Target, a glutathione S-transferase from Pseudomonadota: MITLYGIAASRTFRCLWMLEELSLEYRHEPIDYRDHAALDAPAYRQLNPNGRIPTLVDGELVLWESMAINLYLARRYGVDTGLWPDTVEDEGRAWQWSFWVMSEIEHSLLTVLMHQRLLPEEQRNPERAARHRGILRQPFAVLERALDERDWLAGTRFTVADLNVAAVLSWARPARLSLEDWPALDDWLDRCLDRPARKRAQRK

Starting antibody Fv: VH: QITLKESGPTLVKPTQTLTLTCTVSGFLDNDYDYNWIRQPPGKALEWLGVIIGAEYTNYNAAFMSRLTITKDNSKNQVVLTMNNMDPVDTATYYCARSNYRITTDAFDYWGQGTLVTVSS VL: DIQMTQSPSSLSASVGDRVTITCKASQDIDNWFAWYQQKPGKAPKLLIYDASKRFTGVPDRFSGSGYGTDFTFTISSLQPEDIATYFCQQSRRLPYTFGQGTKLEIK

In silico complex, binder last:
């Protein structure tokens, strides 16, 4: 039995998307990241000592960190469906892109999303949003160069590498952050986000 | 082809709460933002607020003490609740979609609108 | 709030004429700007977004330009079905605001 904890309108979306791509049966426990009583409860803290979402339970295994959860799920359940890369070299690329997106993009992209769209107007800092849009140009160029020569990030088809990166990059859309300067990235993101499993995950 | 349709009361008394429902005839999901915009007779459009994705909201500060926007994907509905109505709130109320892919908040599809009159 | 001031408030032109409408923002909005067409008794329709990009299905005769505070909307050759009120919108700062509109008539 697989259980995933966390509401879809959070980083948990990344893991809901992976579960839907794998066509797995799972229990979804939609704990809200704002529900401090639920997150601080001793039973939950035994599963996730950080008191955060997402958390995965798969039999006796308990995992947190969205990228780690997805790499685990793809490796364990996604080999026969092609969601895990075919070669050791492309496995290495899946690890590379997953760590890279969290360190180089996630914080700045969230900052743009918060300050351009989500925060109340009086809490927004337009100069901070502009600075982080500037920071994002380098990593977007890295992705553009990689995708100009290939259709997918790790091998010849959509894998966990694409899912993990696209799940983070998806924040560009509600942030109203234009990707027109990076047309290969923009097209690849559309191809990832147009997948039926992604759409199902978004509705949870 | 997506259509949006507003429904609810057309006459409301001062101090009452208005509830308007926007029904999306296609597929309502979290890929688009849904806005409420009104047009008082003979005046410019006024943006009221938006629900972004599943549950994030931003409201026009002039109205935000009285507004709630909620969304129910299972019913294909976006709901506006506006408390303490006043005759100056008489307007045609529209729901409108923002295209997820546009770099600015332009409203690509609008409902037909519903006129709400606030009077004794 | 950012005020959007349109000129002219009304305009009368003949079929085939070039029509120009302007919109001025009270502060810099980059290209976070759109143009709409609203026919009597109907909801607005999006024509131009990002100041200059034509929305899907919008005829080539409609165009927009501008950046910062000064924006221009043009109909290159006016058609009878273009009778409407046209208005601008900014989305750079909350609340989003609209111009009062320009009423366009044929003759």
């Amino acid at each position: 039995m697989i259980t995933l904890y966390g509401i879809a309108a959070s980083r948990t979306f990344r893991c809901l998307w992976m579960l839907e791509e794998l066509s797995l049966e799972y229990r979804h426990e939609p704990i809200d990241y704002r529900d401090h009583a639920a997150l601080d409860a001793p039973a939950y803290r035994q599963l996730n000592p950080n008191g955060r979402i997402p958390t995965l339970v798969d039999g006796e295994l308990v995992l947190w960190e969205s990228m780690a959860i997805n790499l685990y799920l793809a490796r364990r359940y996604g080999v026969d469906t092609g969601l895990w890369p075919d070669t050791v070299e492309d496995e290495g690329r899946a690890w590379q892109w997953s760590f890279w997106v969290m360190s180089e993009i996630e914080h700045s992209l969230l900052t743009v999303l918060m300050h351009q769209r989500l925060l109340p107007e009086e809490q927004r800092n337009p100069e901070r949003a502009a600075r982080h849009r500037g920071i994002l140009r380098q990593p977007f160029a890295v992705l553009e160069r990689a995708l100009d020569e290939r259709d997918w990030l790790a091998g010849t088809r959509f894998t966990v590498a694409d899912l993990n990166v696209a799940a983070v990059l998806s924040w560009a859309r509600p942030a109203r952050l234009s990707l027109e300067d990076w047309p290969a990235l923009d097209d690849w993101l559309d191809r990832c986000l147009d997948r039926p499993a992604r759409k199902r995950a978004q509705r949870k | 082809q997506i259509t949006l349709k507003e429904s609810g009361p057309t006459l409301v008394k001062p101090t009452q709460t208005l509830t308007l429902t926007c029904t999306v005839s296609g597929f309502l999901d979290n890929d688009y933002d849904y806005n409420w915009i009104r047009q008082p007779p003979g005046k410019a459009l006024e943006w009221l607020g938006v629900i972004i994705g599943a549950e994030y909201t931003n409201y026009n500060a002039a109205f935000m003490s009285r507004l709630t926007i909620t969304k129910d994907n299972s019913k294909n509905q976006v709901v506006l609740t506006m408390n303490n109505m006043d005759p100056v709130d008489t307007a045609t109320y529209y729901c409108a979609r923002s295209n997820y892919r546009i770099t600015t908040d332009a409203f690509d599809y609008w409902g037909q609108g519903t006129l709400v009159t606030v009077s004794s | 709030d950012i005020q959007m001031t349109q000129s002219p408030s009304s305009l009368s032109a003949s079929v085939g004429d070039r029509v120009t409408i302007t919109c001025k923002a009270s502060q810099d909005i980059d290209n976070w700007f759109a143009w709409y067409q609203q026919k009597p008794g109907k909801a607005p329709k999006l024509l131009i977004y990002d100041a200059s990009k034509r929305f899907t299905g919008v005829p080539d005769r409609f165009s927009g330009s501008g950046y910062g505070t000064d924006f221009t909307f043009t109909i290159s050759s006016l058609q009878p079905e273009d009778i409407a009120t046209y208005f601008c919108q900014q989305s750079r700062r909350l609340p989003y605001t609209f111009g009062q509109g320009t009423k366009l008539e044929i003759k």

The site was rich in arginine. Its helices supplied R117, L118, E121, R173, P174, D186, D190, R198, K199, Q202 and R203, and its loops supplied A9, Y33, R34, R124, R176 and S178. Target residues carry no prefix, while H: and L: mark the binder's heavy and light chains, each numbered sequentially. All structures and binding effects were computed with a model rather than measured.

## Round 1: H:N99S

Variant H:N99S showed a large predicted gain in affinity over the start. The starting design had no reliable pose, whereas the variant settled with the backbone of H:S99, in CDR-H3, hydrogen-bonded to R176. The smaller side chain may have helped the loop approach that arginine. This design became the incumbent, the base for further replacements.

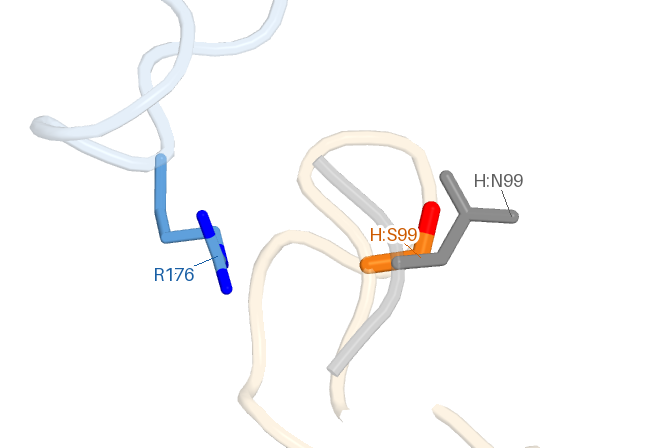
H:N99S beside R176, with the old side chain gray, the new one orange and the target blue. Dashes in these pictures mark polar contacts in a single prediction; the text follows the consensus of the predictions, so the two can differ.

## Round 2: H:E55F and H:D105W

Predicted binding with H:E55F and H:D105W worsened sharply. In the incumbent, H:E55 of CDR-H2 lay against A9 and formed a salt bridge with R34, despite the target's nearby D32. H:D105 of CDR-H3 paired with R117 and R176. The variant could not be placed reliably, plausibly because aromatic rings cannot replace those charge pairs.

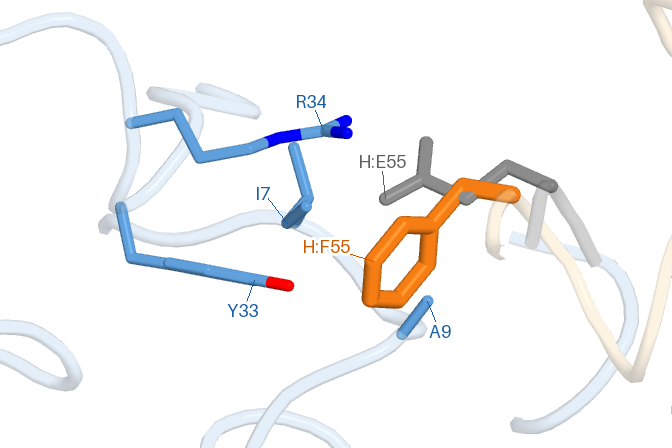
H:E55F with I7, A9, Y33 and R34.

## Round 3: H:S99D

H:S99D yielded a binder expected to grip far less firmly than the incumbent. The pose with the backbone bond to R176 gave way to an uncertain one. Aspartate resembles the original asparagine in shape, so fit may have mattered more here than a charge complementary to arginine.

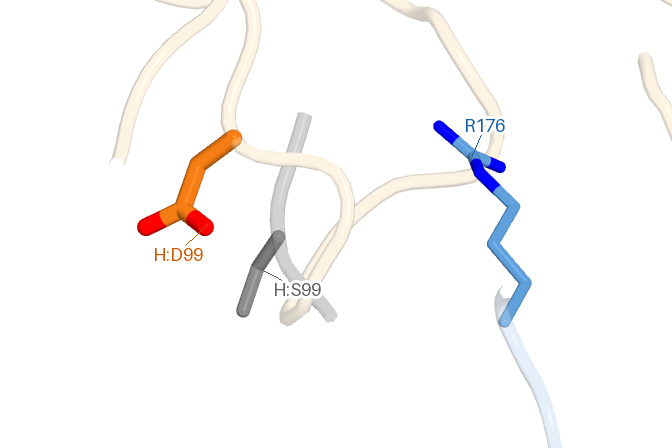
H:S99D next to R176.

## Round 4: H:T103Q

For H:T103Q, the prediction was reduced binding. The CDR-H3 threonine had rested against R176 and S178, and glutamine kept only the S178 contact. A short, branched side chain probably fitted better alongside the arginine.

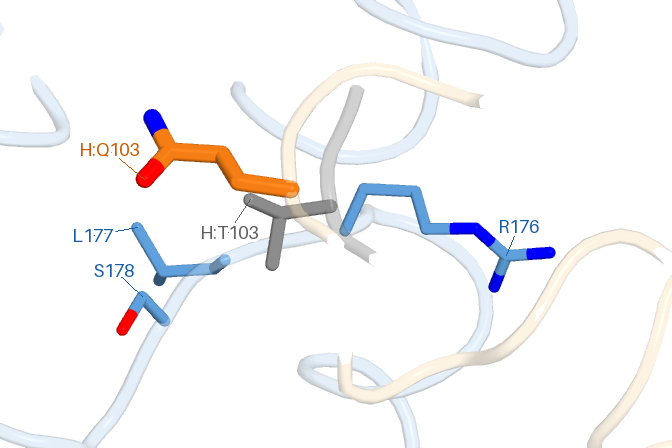
H:T103Q with R176, L177 and S178.

## Round 5: H:I52R

Variant H:I52R showed a large loss in computed affinity. H:I52 of CDR-H2 had nestled against R117 and L118, but the variant had no dependable pose. Arginine likely spoiled that nonpolar fit and brought positive charge too near R117.

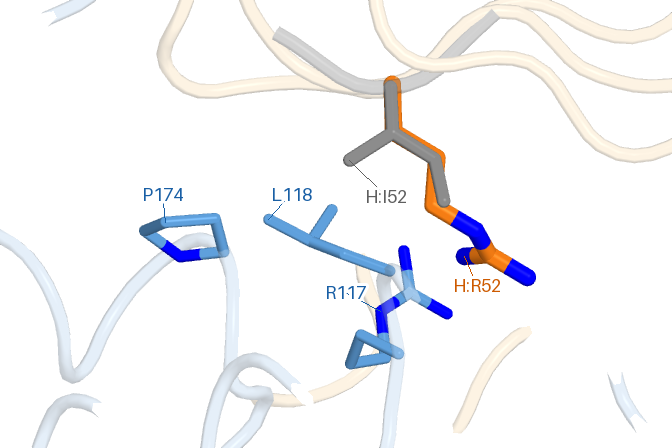
H:I52R laid onto the incumbent's pose, with R117, L118 and P174.

## Round 6: H:S98E and H:T103Y

Modelled binding with H:S98E and H:T103Y fell steeply. H:S98 of CDR-H3 had hydrogen-bonded to R176 through both backbone and side chain, while H:T103 touched R176 and S178. No clear binding mode remained. The larger residues may have crowded R176, though their effects were not separated.

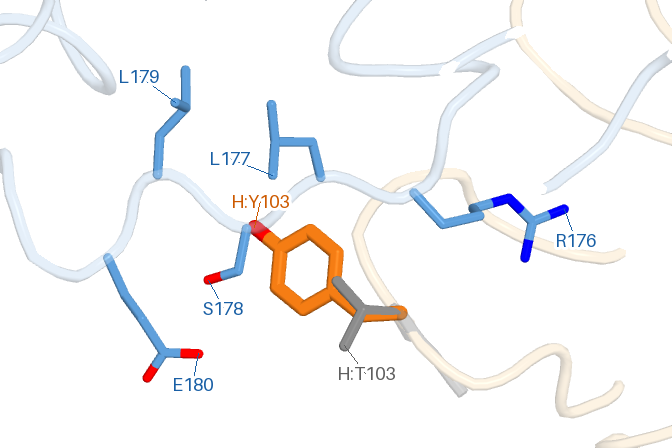
H:T103Y beside the target stretch from R176 to E180.

## Round 7: H:I52K and H:S99W

H:I52K with H:S99W gave a binder predicted to hold much less tightly than the incumbent. The old residues had provided packing against R117 and L118 and a backbone bond to R176, and the new ones could not be located with confidence. Lysine may have repelled R117, and tryptophan may have been too bulky for the loop.

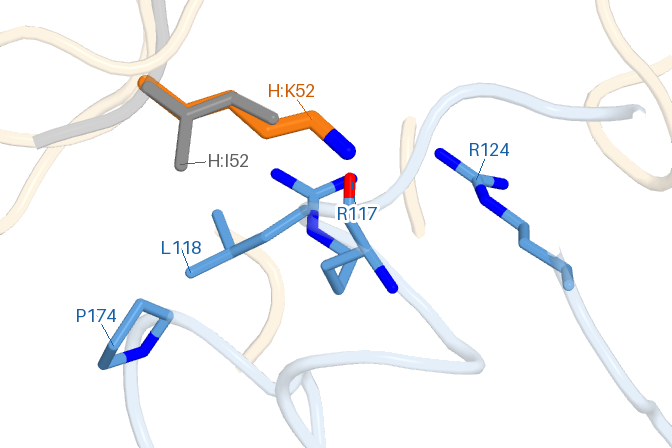
H:I52K laid onto the incumbent's pose, with R117, L118, R124 and P174.

## Round 8: H:D33Q

The predicted call on H:D33Q was greatly reduced binding. H:D33 of CDR-H1 had formed salt bridges with R117 and R176, and with glutamine the pose became uncertain. An amide can hydrogen-bond but cannot balance charge, so this lone replacement suggested that the carboxylate mattered.

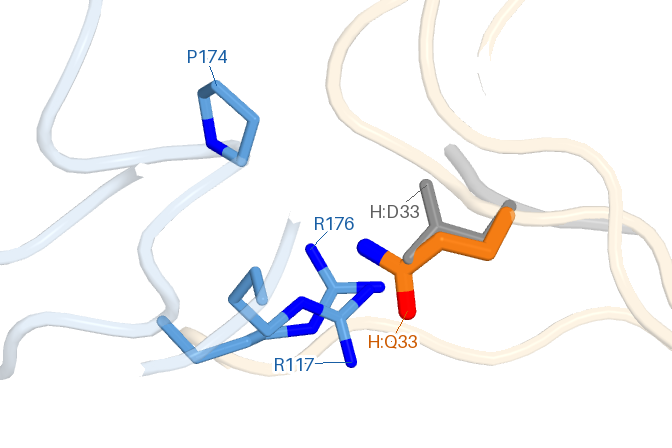
H:D33Q superimposed on the incumbent's pose, near R117, P174 and R176.

## Round 9: H:S98A and H:S99D

The variant carrying H:S98A and H:S99D lost much of its predicted affinity. Both serines had hydrogen-bonded to R176, and no convincing pose emerged without them. Alanine removed a bonding hydroxyl, but H:S99D had already fared badly alone, leaving alanine's cost unknown.

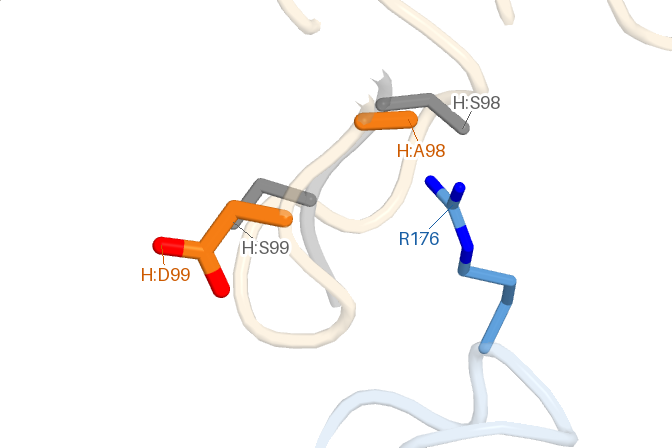
H:S98A and H:S99D around R176.

## Round 10: H:Y100D

Computed binding with H:Y100D worsened greatly. The CDR-H3 tyrosine had lain against R173 and hydrogen-bonded to it, whereas the aspartate variant found no settled position. Negative charge apparently could not substitute for the ring's surface and reach.

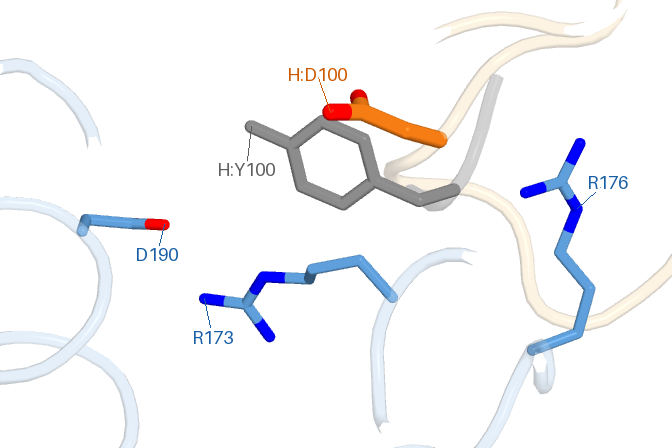
H:Y100D with R173, R176 and D190.

## Round 11: H:N58F and H:D105N

H:N58F and H:D105N produced a far weaker expected grip than the incumbent's. H:N58 of CDR-H2 had hydrogen-bonded to the backbone of R117, and H:D105 had paired with R117 and R176. Phenylalanine lacks the polar group and asparagine the charge, so either could have caused the variant's uncertain placement.

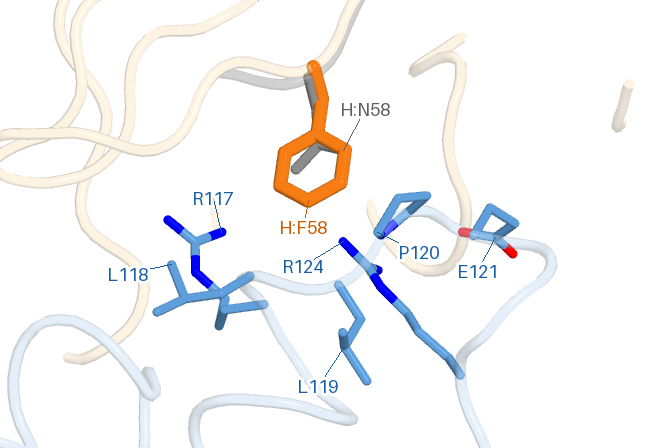
H:N58F laid onto the incumbent's pose, near R117, L118, P120 and E121.

## Round 12: H:S99N and L:N31D

For H:S99N with L:N31D, the prediction was much weaker binding. The serine whose backbone had bonded to R176 reverted to asparagine, while L:N31 of CDR-L1 had no lasting target contact to lose. As at the start, the pose was unresolved, so the reversion was the likelier cause.

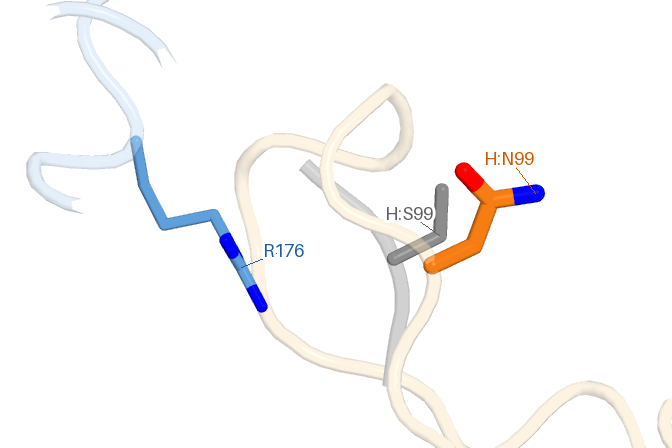
H:S99N next to R176.

## Round 13: H:Y56A and H:S98D

The variant with H:Y56A and H:S98D showed a large drop in modelled affinity. H:Y56 of CDR-H2 had hydrogen-bonded to Y33 and leaned on L118, and H:S98 had bonded to R176. No trustworthy pose remained, perhaps through loss of the ring, disturbance around R176, or both.

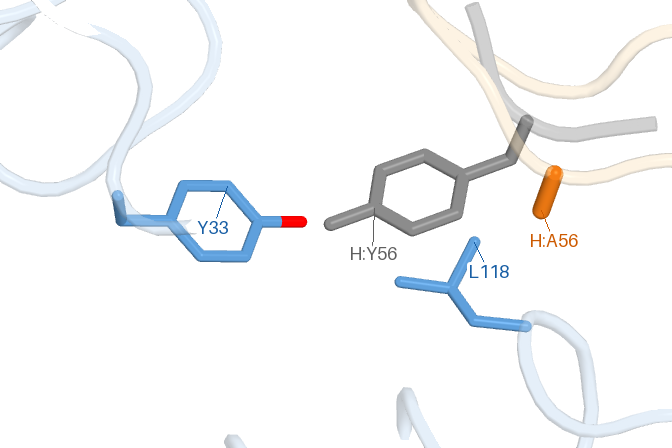
H:Y56A with Y33 and L118.

## Round 14: H:N58D and H:Y100H

Predicted binding with H:N58D and H:Y100H deteriorated severely. The old residues had engaged the R117 backbone and R173, respectively, and the variant's contacts could not be assigned. Aspartate lacks asparagine's hydrogen-bond donor and histidine is shorter than tyrosine, so both could have contributed.

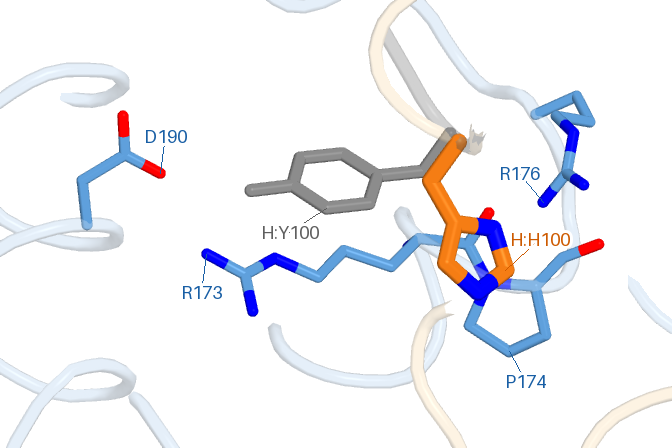
H:Y100H superimposed on the incumbent's pose, with R173, P174, R176 and D190.

## Round 15: H:D31S and H:Y32D

H:D31S and H:Y32D yielded a binder predicted to grip more firmly than the incumbent. In CDR-H1, H:D31 had formed salt bridges with R173 and R198. Serine instead rested against R173 and bonded to R176 through its backbone. H:Y32 had made no consistent contact, and H:D32 only grazed R176.

Nearby, H:D29 gained a salt bridge with R198, H:F27 met Q202, and the backbone bond of H:L28 moved from R203 to Q202. H:N30 lost its bond to the Q202 backbone, and H:I52 lost contact with R117. The benefit may have come from this wider rearrangement, and neither replacement could be credited alone. Both were carried into the new incumbent.

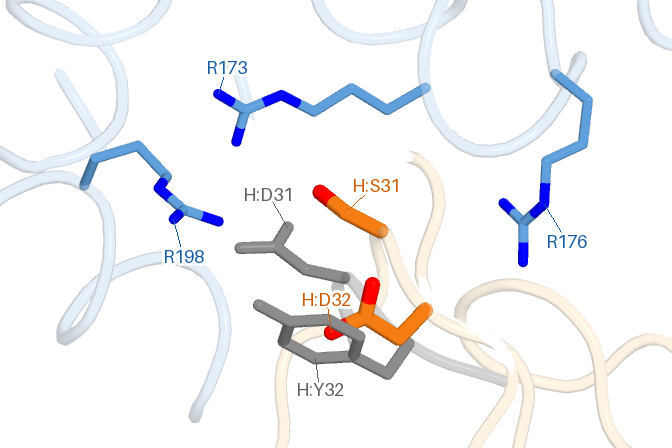
H:D31S and H:Y32D with R173, R176 and R198.

## Round 16: H:Y100T and L:R93L

The predicted call on H:Y100T with L:R93L was far weaker binding than the new incumbent's. Threonine still touched R173 but lost tyrosine's hydrogen bonds to R173 and D190. The pose shifted, and H:F27, H:L28 and H:N30 lost contacts with Q202. In CDR-L3, L:R93 and its replacement both merely brushed E121, making the missing tyrosine the more probable cause.

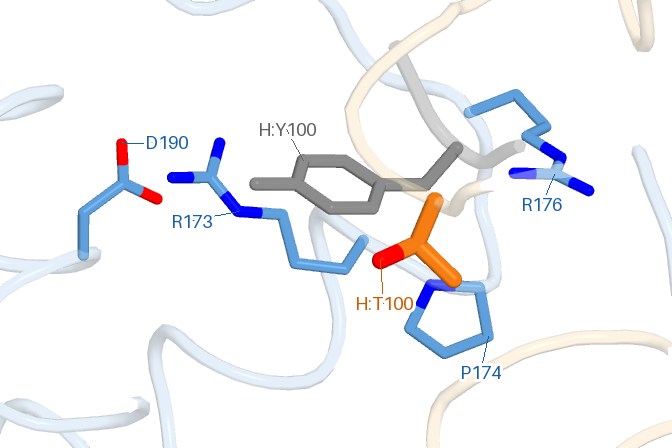
H:Y100T with R173, P174, R176 and D190.

## What the predictions favored

The best design came from round 15 and carried H:N99S, H:D31S and H:Y32D. Its predicted binding was far better than the start's, although its interface was modelled with only moderate confidence.

Final design: VH: QITLKESGPTLVKPTQTLTLTCTVSGFLDNSDDYNWIRQPPGKALEWLGVIIGAEYTNYNAAFMSRLTITKDNSKNQVVLTMNNMDPVDTATYYCARSSYRITTDAFDYWGQGTLVTVSS VL: DIQMTQSPSSLSASVGDRVTITCKASQDIDNWFAWYQQKPGKAPKLLIYDASKRFTGVPDRFSGSGYGTDFTFTISSLQPEDIATYFCQQSRRLPYTFGQGTKLEIK

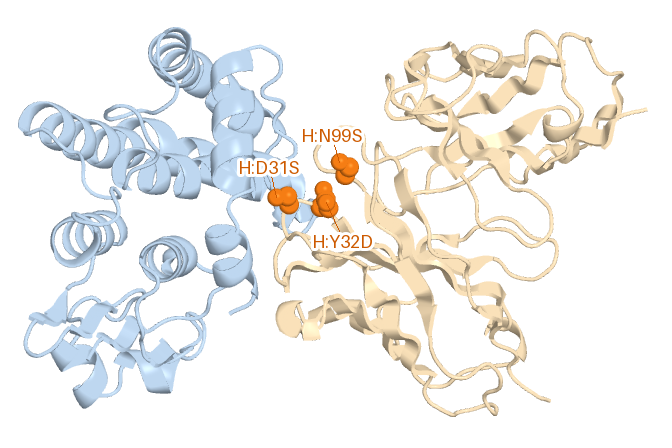
The whole final complex, with the target pale blue, the binder pale orange and side chains that differ from the start as orange spheres.

The predictions favored a heavy chain that met the target's arginines with well-placed acids: H:D33 and H:D105 at R117 and R176, H:E55 at R34, and H:D29 at R198. Of these, only H:D33 was tested alone. They also favored nonpolar H:I52 and aromatic H:Y56 against L118, and a tyrosine at H:100 reaching R173 and D190. Around R176 they preferred compact residues, namely H:S99 and H:T103 and, on evidence from paired replacements only, H:S31 and H:S98.

They argued against positive charge at H:52, bulk around R176, neutralizing the central aspartates and shortening H:Y100. Adding acid was no general answer to this basic surface, since aspartate at either H:99 or H:100 greatly weakened predicted binding.